A phenylalanine, set between a pair of aspartates and a histidine, marked the site on bacterial gluconokinase against which variants of a nanobody were compared. Every structure and outcome described here was computed rather than measured, with effects on binding inferred from models of the complex and the scoring of their interfaces.

Target sequence: MILIVMGVSGCGKSTIGQMLADKFNCEFYDGDDFHPAENIAKMSQGIPLNDDDRAPWLRAIQQAIHQLIVEGKDGVFACSALKERYRAILLENNPDTYFVYLKGSYETIWERMSARAGHYMKAGMLQSQFEALEEPANAITVDISGSPETMIAAILKQLSAS

Starting nanobody sequence: QLQLVETGGGLVKPGGSLRLSCVVSGFTVNSYAMAWVRQAPGKELEWVSSINAKYGVEYYEDSVKGRFTISTDNAKNTLYLQMSSLKPEDTAVYYCARLTKLGDGEWEVHWGQGTQVTVSS

The predicted pose of the binder on its target:
């Protein structure tokens, strides 16, 4: 079983993803680690990626998922996967793979990000992610307003019902 | 302290080969995304190749595919670029880079000092 934890920046993908991986005794993969360095350079300079930039990145994640399935292993990935066509690429040849959508309002995520010490995402960057977001119809959806433990319990409940 | 030190540059004839090395310290080479970046005289930076050895992911710029090979040796804490079939267009300063995710939407790039590669008859 492969889980892909998705949502906008600041929704808790890495936190929830690692907790799920611990629960299933499997490895957690940060999808951002699959970027070519050129994409990382653009992001470090605040330059947005286009779909040509994303294509090799999404394919690399899709192939990593496929390899785990061939090996009979479980895994948890963090990936924003904001658009349906990105999610379709990730699912190619990947049975037993499910999206976990961490759903939150712009205001809730902005408040959480603004409360963090250190670095903050600019309002324009978060707004553009919400504008790009095509909410999935076929995902395990969990509201981010609860504690991480509450969110994990909700995810596990939905997985056991399927 | 974090350091990246490139070596192996020099003068080579067209069609020749060089192997660049980047010895890193202060971190483990396989724990981060690593890259080779070059700058030809009067040109912008060009991202030549990158690797994340932890996940087995490699990328190459189209003009170097089939000619250049990126690799790591974790025991020596070293990043390599094996260059073959070198062309005059490959003449540049070559930099080693580490890419570090600091948070959502935030990355930091740590650079080496660079090594000169000159391809000329």
């Amino acid at each position: 079983m492969i889980l892909i934890v998705m949502g906008v920046s600041g929704c808790g993908k890495s936190t929830i993803g690692q907790m799920l991986a611990d629960k299933f005794n499997c490895e957690f993969y940060d999808g951002d680690d699959f970027h070519p360095a050129e994409n990382i350079a653009k992001m470090s300079q605040g330059i947005p990626l286009n779909d040509d930039d994303r294509a090799p990145w999404l394919r690399a994640i899709q192939q990593a998922i496929h390899q785990l399935i061939v090996e009979g292993k479980d895994g948890v990935f963090a990936c924003s996967a904001l658009k349906e066509r990105y999610r379709a690429i990730l699912l190619e040849n990947n049975p037993d793979t499910y999206f976990v959508y961490l759903k939150g309002s712009y205001e809730t995520i902005w408040e959480r990000m603004s409360a963090r010490a250190g670095h903050y995402m600019k309002a324009g960057m978060l707004q553009s992610q919400f504008e790009a977001l095509e909410e999935p119809a076929n995902a395990i959806t969990v509201d981010i307003s609860g504690s991480p433990e509450t969110m994990i319990a909700a995810i596990l409940k939905q997985l056991s019902a399927s | 302290q974090l350091q990246l030190v490139e070596t192996g540059g020099g003068l080579v004839k067209p069609g020749g080969s060089l192997r660049l090395s980047c010895v890193v310290s202060g971190f483990t080479v396989n724990s981060y995304a690593m890259a080779w970046v070059r700058q030809a005289p009067g040109k912008e930076l060009e991202w030549v190749s990158s690797i994340n050895a932890k996940y087995g992911v490699e990328y190459y710029e189209d003009s170097v595919k089939g000619r250049f090979t990126i690799s790591t040796d974790n025991a020596k804490n070293t990043l390599y670029l094996q260059m073959s079939s070198l062309k005059p267009e490959d003449t540049a300063v070559y930099y080693c880079a580490r890419l570090t995710k600091l948070g959502d939407g935030e990355w930091e790039v740590h650079w080496g000092q660079g090594t000169q590669v000159t391809v000329s008859s």

Residues were numbered sequentially along each chain, not by an antibody scheme. The nanobody met the target mainly through its CDR2 and CDR3 loops, and each trial made one mutation in the best design so far.

## Trial 1: Lys101Tyr

With Lys101Tyr in CDR3, predicted affinity was far lower than for the starting design. The lysine had formed salt bridges with target Asp30 and Asp32 and packed against the latter, whereas the variant could not be placed reliably. Removing the positive charge that faced this acidic pair probably accounted for the loss.

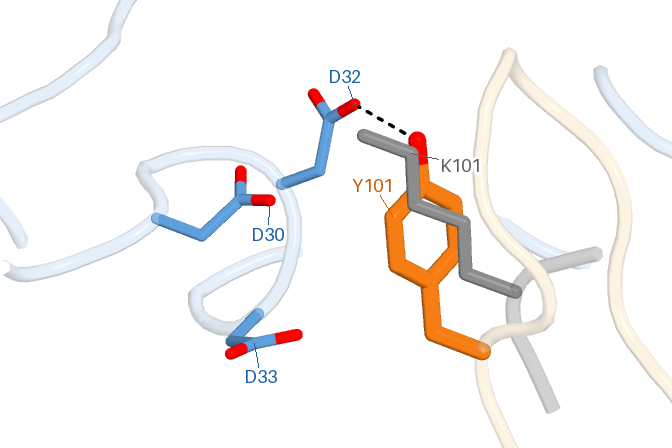
Lys101Tyr, with the old side chain in gray, the new one in orange and target Asp30, Asp32 and Asp33 in blue. Each close-up shows one of several predicted models, with close polar atoms joined by dashes; the text counts only contacts that most of the models share.

## Trial 2: Trp107Tyr

The CDR3 mutation Trp107Tyr scored below the starting design. Tryptophan had lain across target Asp32, Ile40, Met43 and Ser44. No dependable model emerged for tyrosine, whose single ring may have been too small to cover that surface.

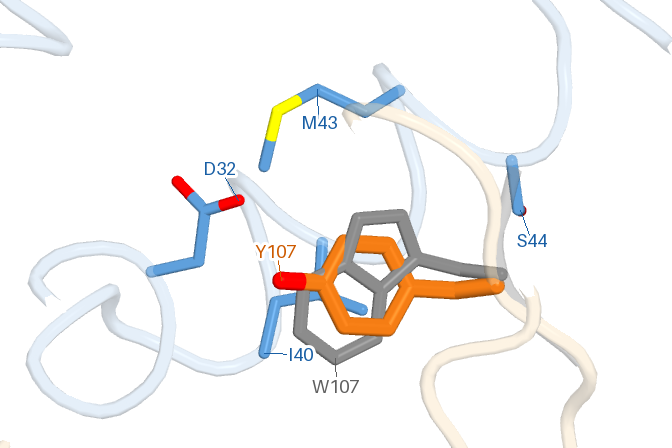
Trp107Tyr beside target Asp32, Ile40, Met43 and Ser44.

## Trial 3: Ser50Arg

The Ser50Arg variant was expected to be a much weaker binder. This CDR2 serine had rested against target Ala37 and hydrogen-bonded to its backbone. So close an approach probably left no room for arginine, although the variant's position on the target was too uncertain to show a clash.

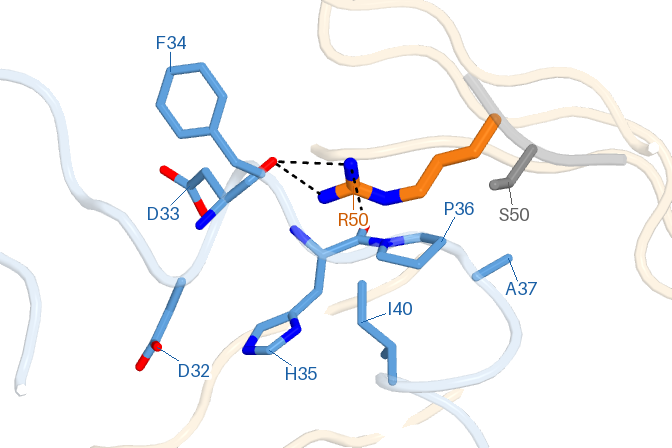
Ser50Arg with the target segment from Asp32 to Ala37, and Ile40.

## Trial 4: Asp104Glu

Predicted affinity was higher with Asp104Glu in CDR3, and the mutation was carried forward. Aspartate had packed against target Ser9 and hydrogen-bonded to the backbone of Gly10. Glutamate kept both contacts and added a hydrogen bond to Ser9 and a salt bridge with target Lys13, suggesting that one more methylene brought the charge within reach. Elsewhere, binder Tyr59 gained a hydrogen bond to the backbone of target Pro56.

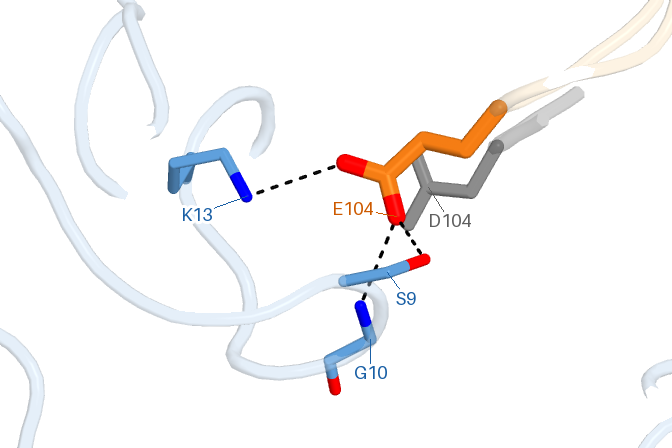
Asp104Glu next to target Ser9, Gly10 and Lys13.

## Trial 5: Tyr55Phe

Tyr55Phe, in CDR2, scored below the best design so far, which now contained Glu104. Phenylalanine preserved the packing against target Tyr29, Asp33 and Phe34 but lacked tyrosine's hydrogen bond to Asp33. The bond from binder Tyr59 to target Pro56 also disappeared. A bulky ring beside the aspartate may have been less favorable without a hydroxyl to pair with it.

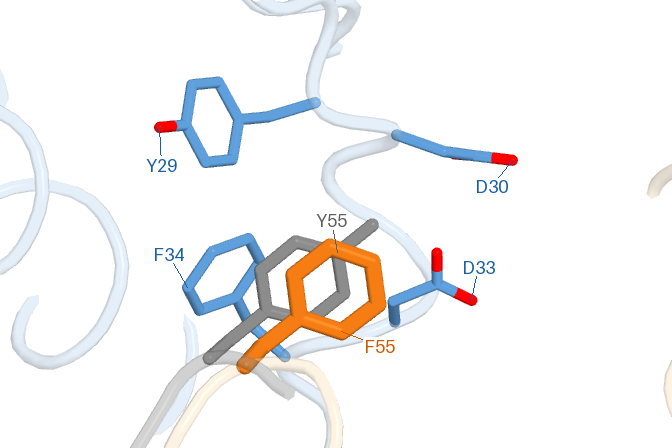
Tyr55Phe among target Tyr29, Asp30, Asp33 and Phe34.

## Trial 6: Val57Glu

Val57Glu left predicted affinity far lower. The CDR2 valine had made a nonpolar contact with target Phe34, and the variant had no well-defined binding mode. A carboxylate was probably a poor partner for that ring, particularly with the target's acidic Asp33 nearby.

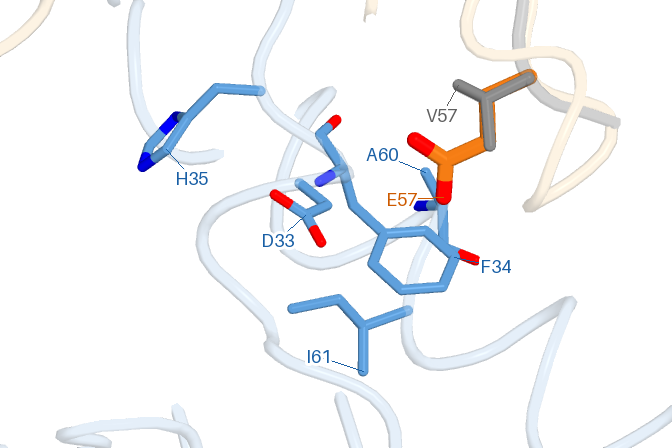
Val57Glu, overlaid on the earlier design's pose, with target Asp33, Phe34, His35, Ala60 and Ile61.

## Trial 7: Val109Leu

With Val109Leu in CDR3, the nanobody was expected to be a stronger binder, and Leu109 joined Glu104 in the best design so far. Valine had made no consistent contact with the target, and the longer leucine only grazed target Ser44. So marginal a contact did not by itself explain the gain.

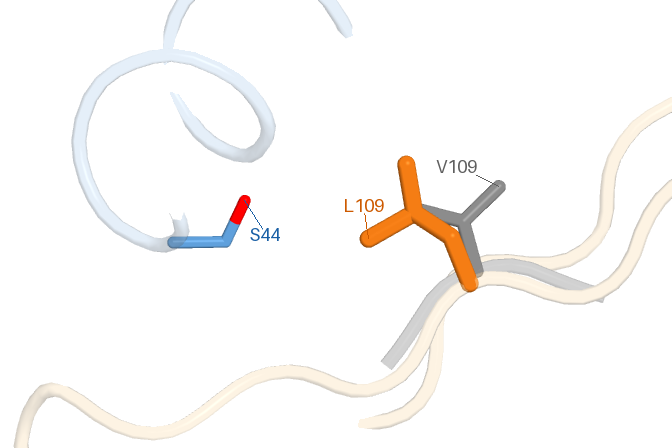
Val109Leu near target Ser44.

## Trial 8: Glu106Ile

Glu106Ile scored about level with the best design so far and was not retained. This CDR3 glutamate had hydrogen-bonded to target His119 in the starting design but by now only brushed it. Isoleucine lay against target Tyr120 instead, apparently exchanging one minor contact for another.

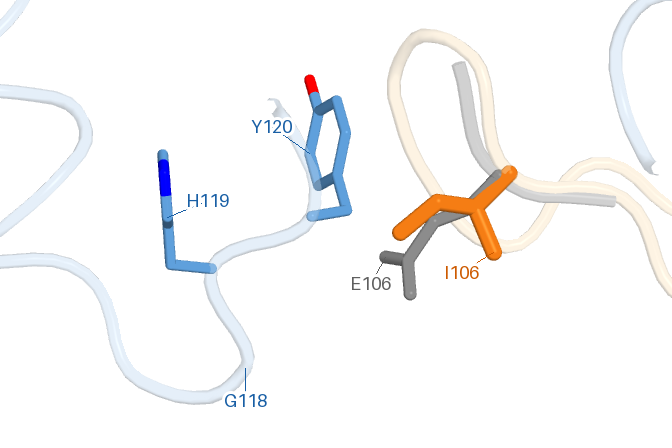
Glu106Ile alongside target Gly118, His119 and Tyr120.

## Trial 9: Val57Ala

A much weaker binder was expected from Val57Ala. Alanine lacked the branches that valine had offered to target Phe34, and the complex could no longer be modelled with confidence. Together with the glutamate result, this suggested that the position needed nonpolar bulk as well as the absence of a negative charge.

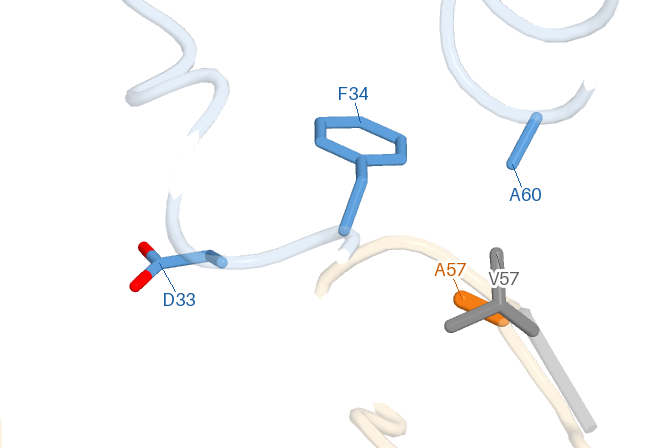
Val57Ala with target Asp33, Phe34 and Ala60.

## Trial 10: Trp107Val

Trp107Val scored far below the best design so far. In that design the indole covered target Asp32, Ile40 and Met43, while the valine variant found no reliable placement. A short, branched side chain presumably could not span these residues, however hydrophobic it was.

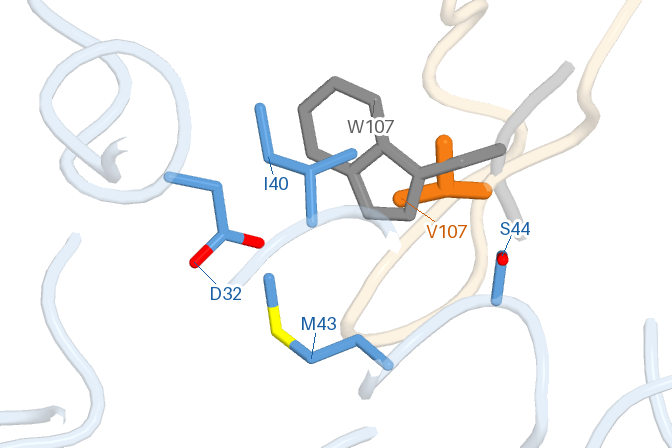
Trp107Val facing target Asp32, Ile40, Met43 and Ser44.

## Trial 11: Trp107Tyr

When Trp107Tyr was repeated, now alongside Glu104 and Leu109, predicted affinity was far lower. This time the variant's contacts could be read: tyrosine kept target Ile40 and Met43 and touched Ser44, but lost Asp32. The larger indole seemed necessary to reach the aspartate and the nonpolar helix surface at once.

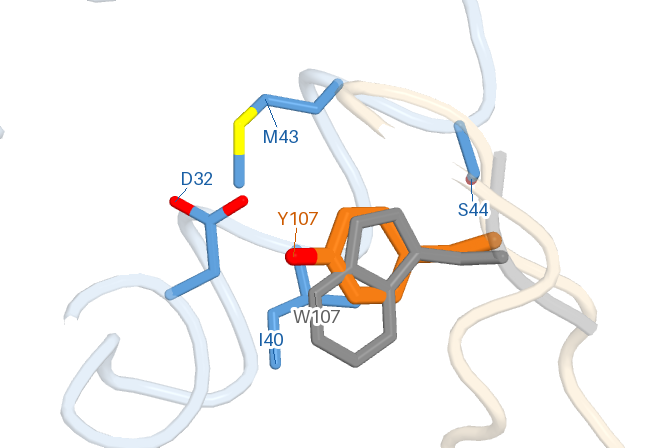
Trp107Tyr and the surrounding target residues Asp32, Ile40, Met43 and Ser44.

## Trial 12: Tyr59Asp

The CDR2 variant Tyr59Asp was expected to be a far weaker binder. Tyrosine had hydrogen-bonded to the backbone of target Phe34 while lying against His35, Pro36 and Pro56. Aspartate gave no trustworthy model, and was probably too short and too polar to replace either the hydroxyl's reach or the ring's packing.

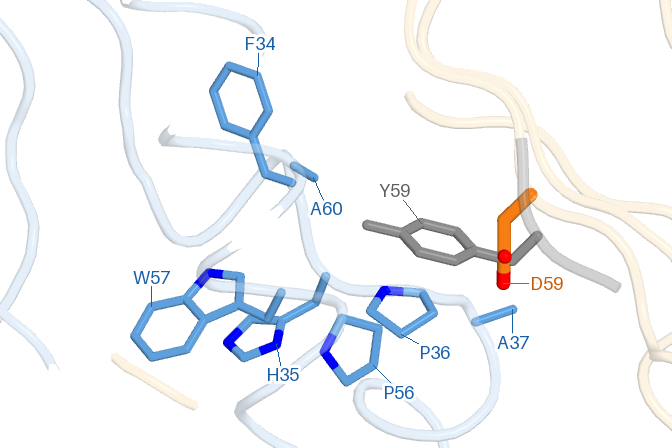
Tyr59Asp with target Phe34, His35, Pro36, Pro56 and Trp57.

## Trial 13: Ser50Ile

Predicted affinity was much lower for Ser50Ile. The mutation removed the hydroxyl available to the backbone of target Ala37 and added bulk where serine had fitted closely, and the binding mode became uncertain. As with arginine, the likely explanation was a need for a small hydrogen-bonding residue.

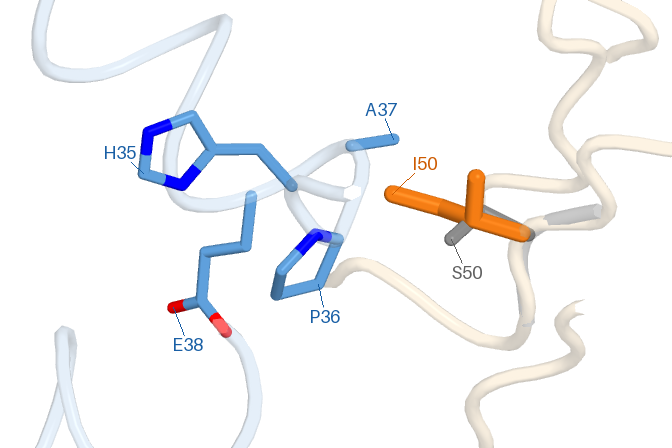
Ser50Ile, superimposed on the earlier design's pose, beside target His35, Pro36, Ala37 and Glu38.

## Trial 14: Tyr59Leu

Tyr59Leu scored far below the best design so far. Leucine could in principle have offered a nonpolar surface to target Pro36 and Pro56, but its side chain could not reproduce tyrosine's hydrogen bond to the Phe34 backbone. No convincing complex was obtained, and hydrophobicity alone appeared insufficient here.

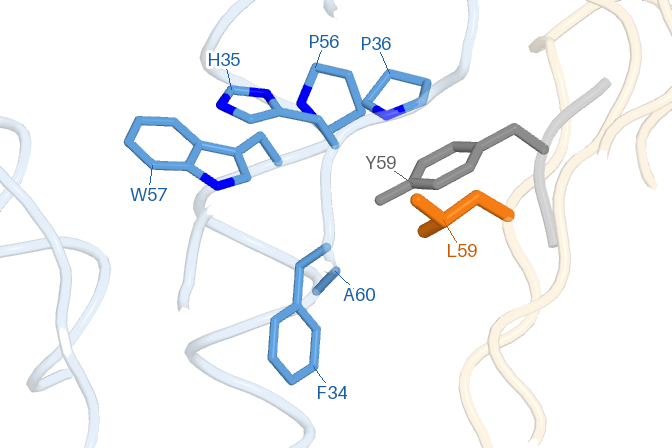
Tyr59Leu amid target Phe34, His35, Pro36, Pro56, Trp57 and Ala60.

## Trial 15: Leu99Val

Leu99Val, in CDR3, was expected to give a much weaker binder. Leucine had touched both Ala37 and Ile40, about one turn apart on a target helix, whereas valine reached only Ile40. The shorter side chain probably left a gap beside Ala37, which binder Trp47 and Ser50 also contacted.

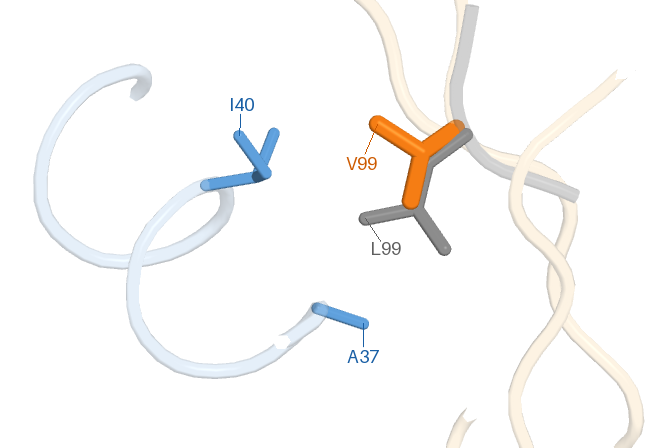
Leu99Val opposite target Ala37 and Ile40.

## Trial 16: Tyr55Val

With Tyr55Val, predicted affinity was far higher, and Val55 was carried forward with Glu104 and Leu109. Valine still packed against target Asp33 and Phe34 but gave up the contact with Tyr29 and the hydrogen bond to Asp33. Meanwhile, binder Lys54 gained a salt bridge with that aspartate, and binder Trp107 regained its contact with target Ser44.

Removing the ring may have let the neighboring lysine reach Asp33. That would also fit the phenylalanine result, in which the ring stayed and the aspartate lost its hydrogen bond without gaining a new partner.

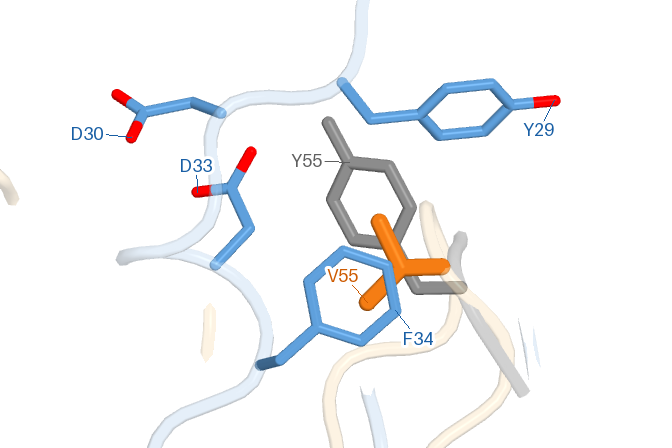
Tyr55Val with target Tyr29, Asp30, Asp33 and Phe34.

## Trial 17: Leu109Ile

Leu109Ile left predicted affinity essentially unchanged, so leucine stayed. Isoleucine rested on target Ala41 in place of leucine's faint contact with Ser44. The two isomers seemed to serve about equally well along this helix.

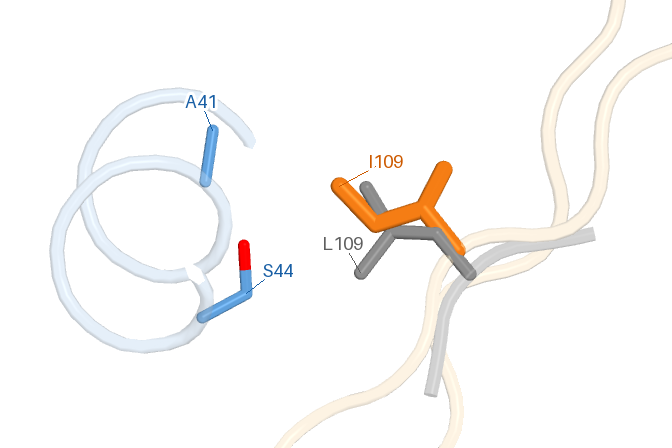
Leu109Ile near target Ala41 and Ser44.

## Trial 18: Tyr59Asn

The Tyr59Asn variant scored far below the best design so far. Tyrosine had hydrogen-bonded to the target backbone at Phe34 and Pro56 and packed against His35, Pro36 and Pro56. Asparagine retained only the Pro36 contact. Taken with aspartate and leucine, it suggested that the position depended on a long aromatic side chain with a polar tip.

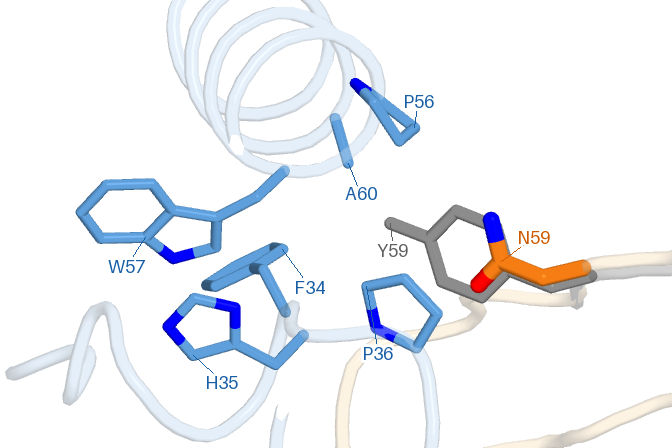
Tyr59Asn beside target Phe34, His35, Pro36 and Pro56.

## The best design and what the predictions favored

The best design overall combined Tyr55Val, Asp104Glu and Val109Leu. It was expected to be a far stronger binder than the starting nanobody, and its interface was modelled with confidence.

Final nanobody sequence: QLQLVETGGGLVKPGGSLRLSCVVSGFTVNSYAMAWVRQAPGKELEWVSSINAKVGVEYYEDSVKGRFTISTDNAKNTLYLQMSSLKPEDTAVYYCARLTKLGEGEWELHWGQGTQVTVSS

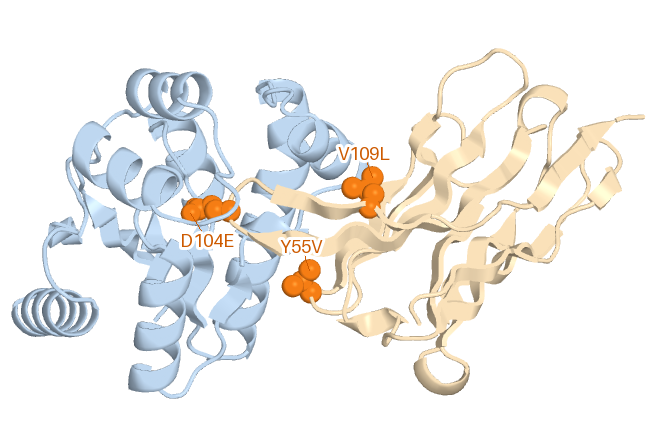
The whole final complex, with the target in pale blue, the binder in pale orange and the side chains from Tyr55Val, Asp104Glu and Val109Leu as orange spheres.

The predictions favored a binder that fitted closely over the target's nonpolar surface. In CDR3, this meant the broad ring of Trp107 across target Asp32, Ile40, Met43 and Ser44, and the full length of Leu99 against target Ala37 and Ile40. In CDR2, it meant the nonpolar branches of Val57 on target Phe34, a small polar Ser50 at target Ala37, and Tyr59 packing on target His35, Pro36 and Pro56 while bonding to the backbone. Framework Trp47 covered target Ala37, Glu38 and Ala41 but was never varied.

They also favored complementary charges with enough reach: binder Lys101 for target Asp30 and Asp32, binder Glu104 for target Lys13, and binder Lys54 for target Asp33, with a compact valine preferred to a ring at binder position 55. Two other binder positions were more permissive, with glutamate or isoleucine accepted at 106 and leucine or isoleucine at 109.

The changes to avoid in the binder, according to the predictions, were bulk at position 50, a negative charge or a smaller side chain at 57, loss of the positive charge at 101, and any shortening of Tyr59, Leu99 or Trp107.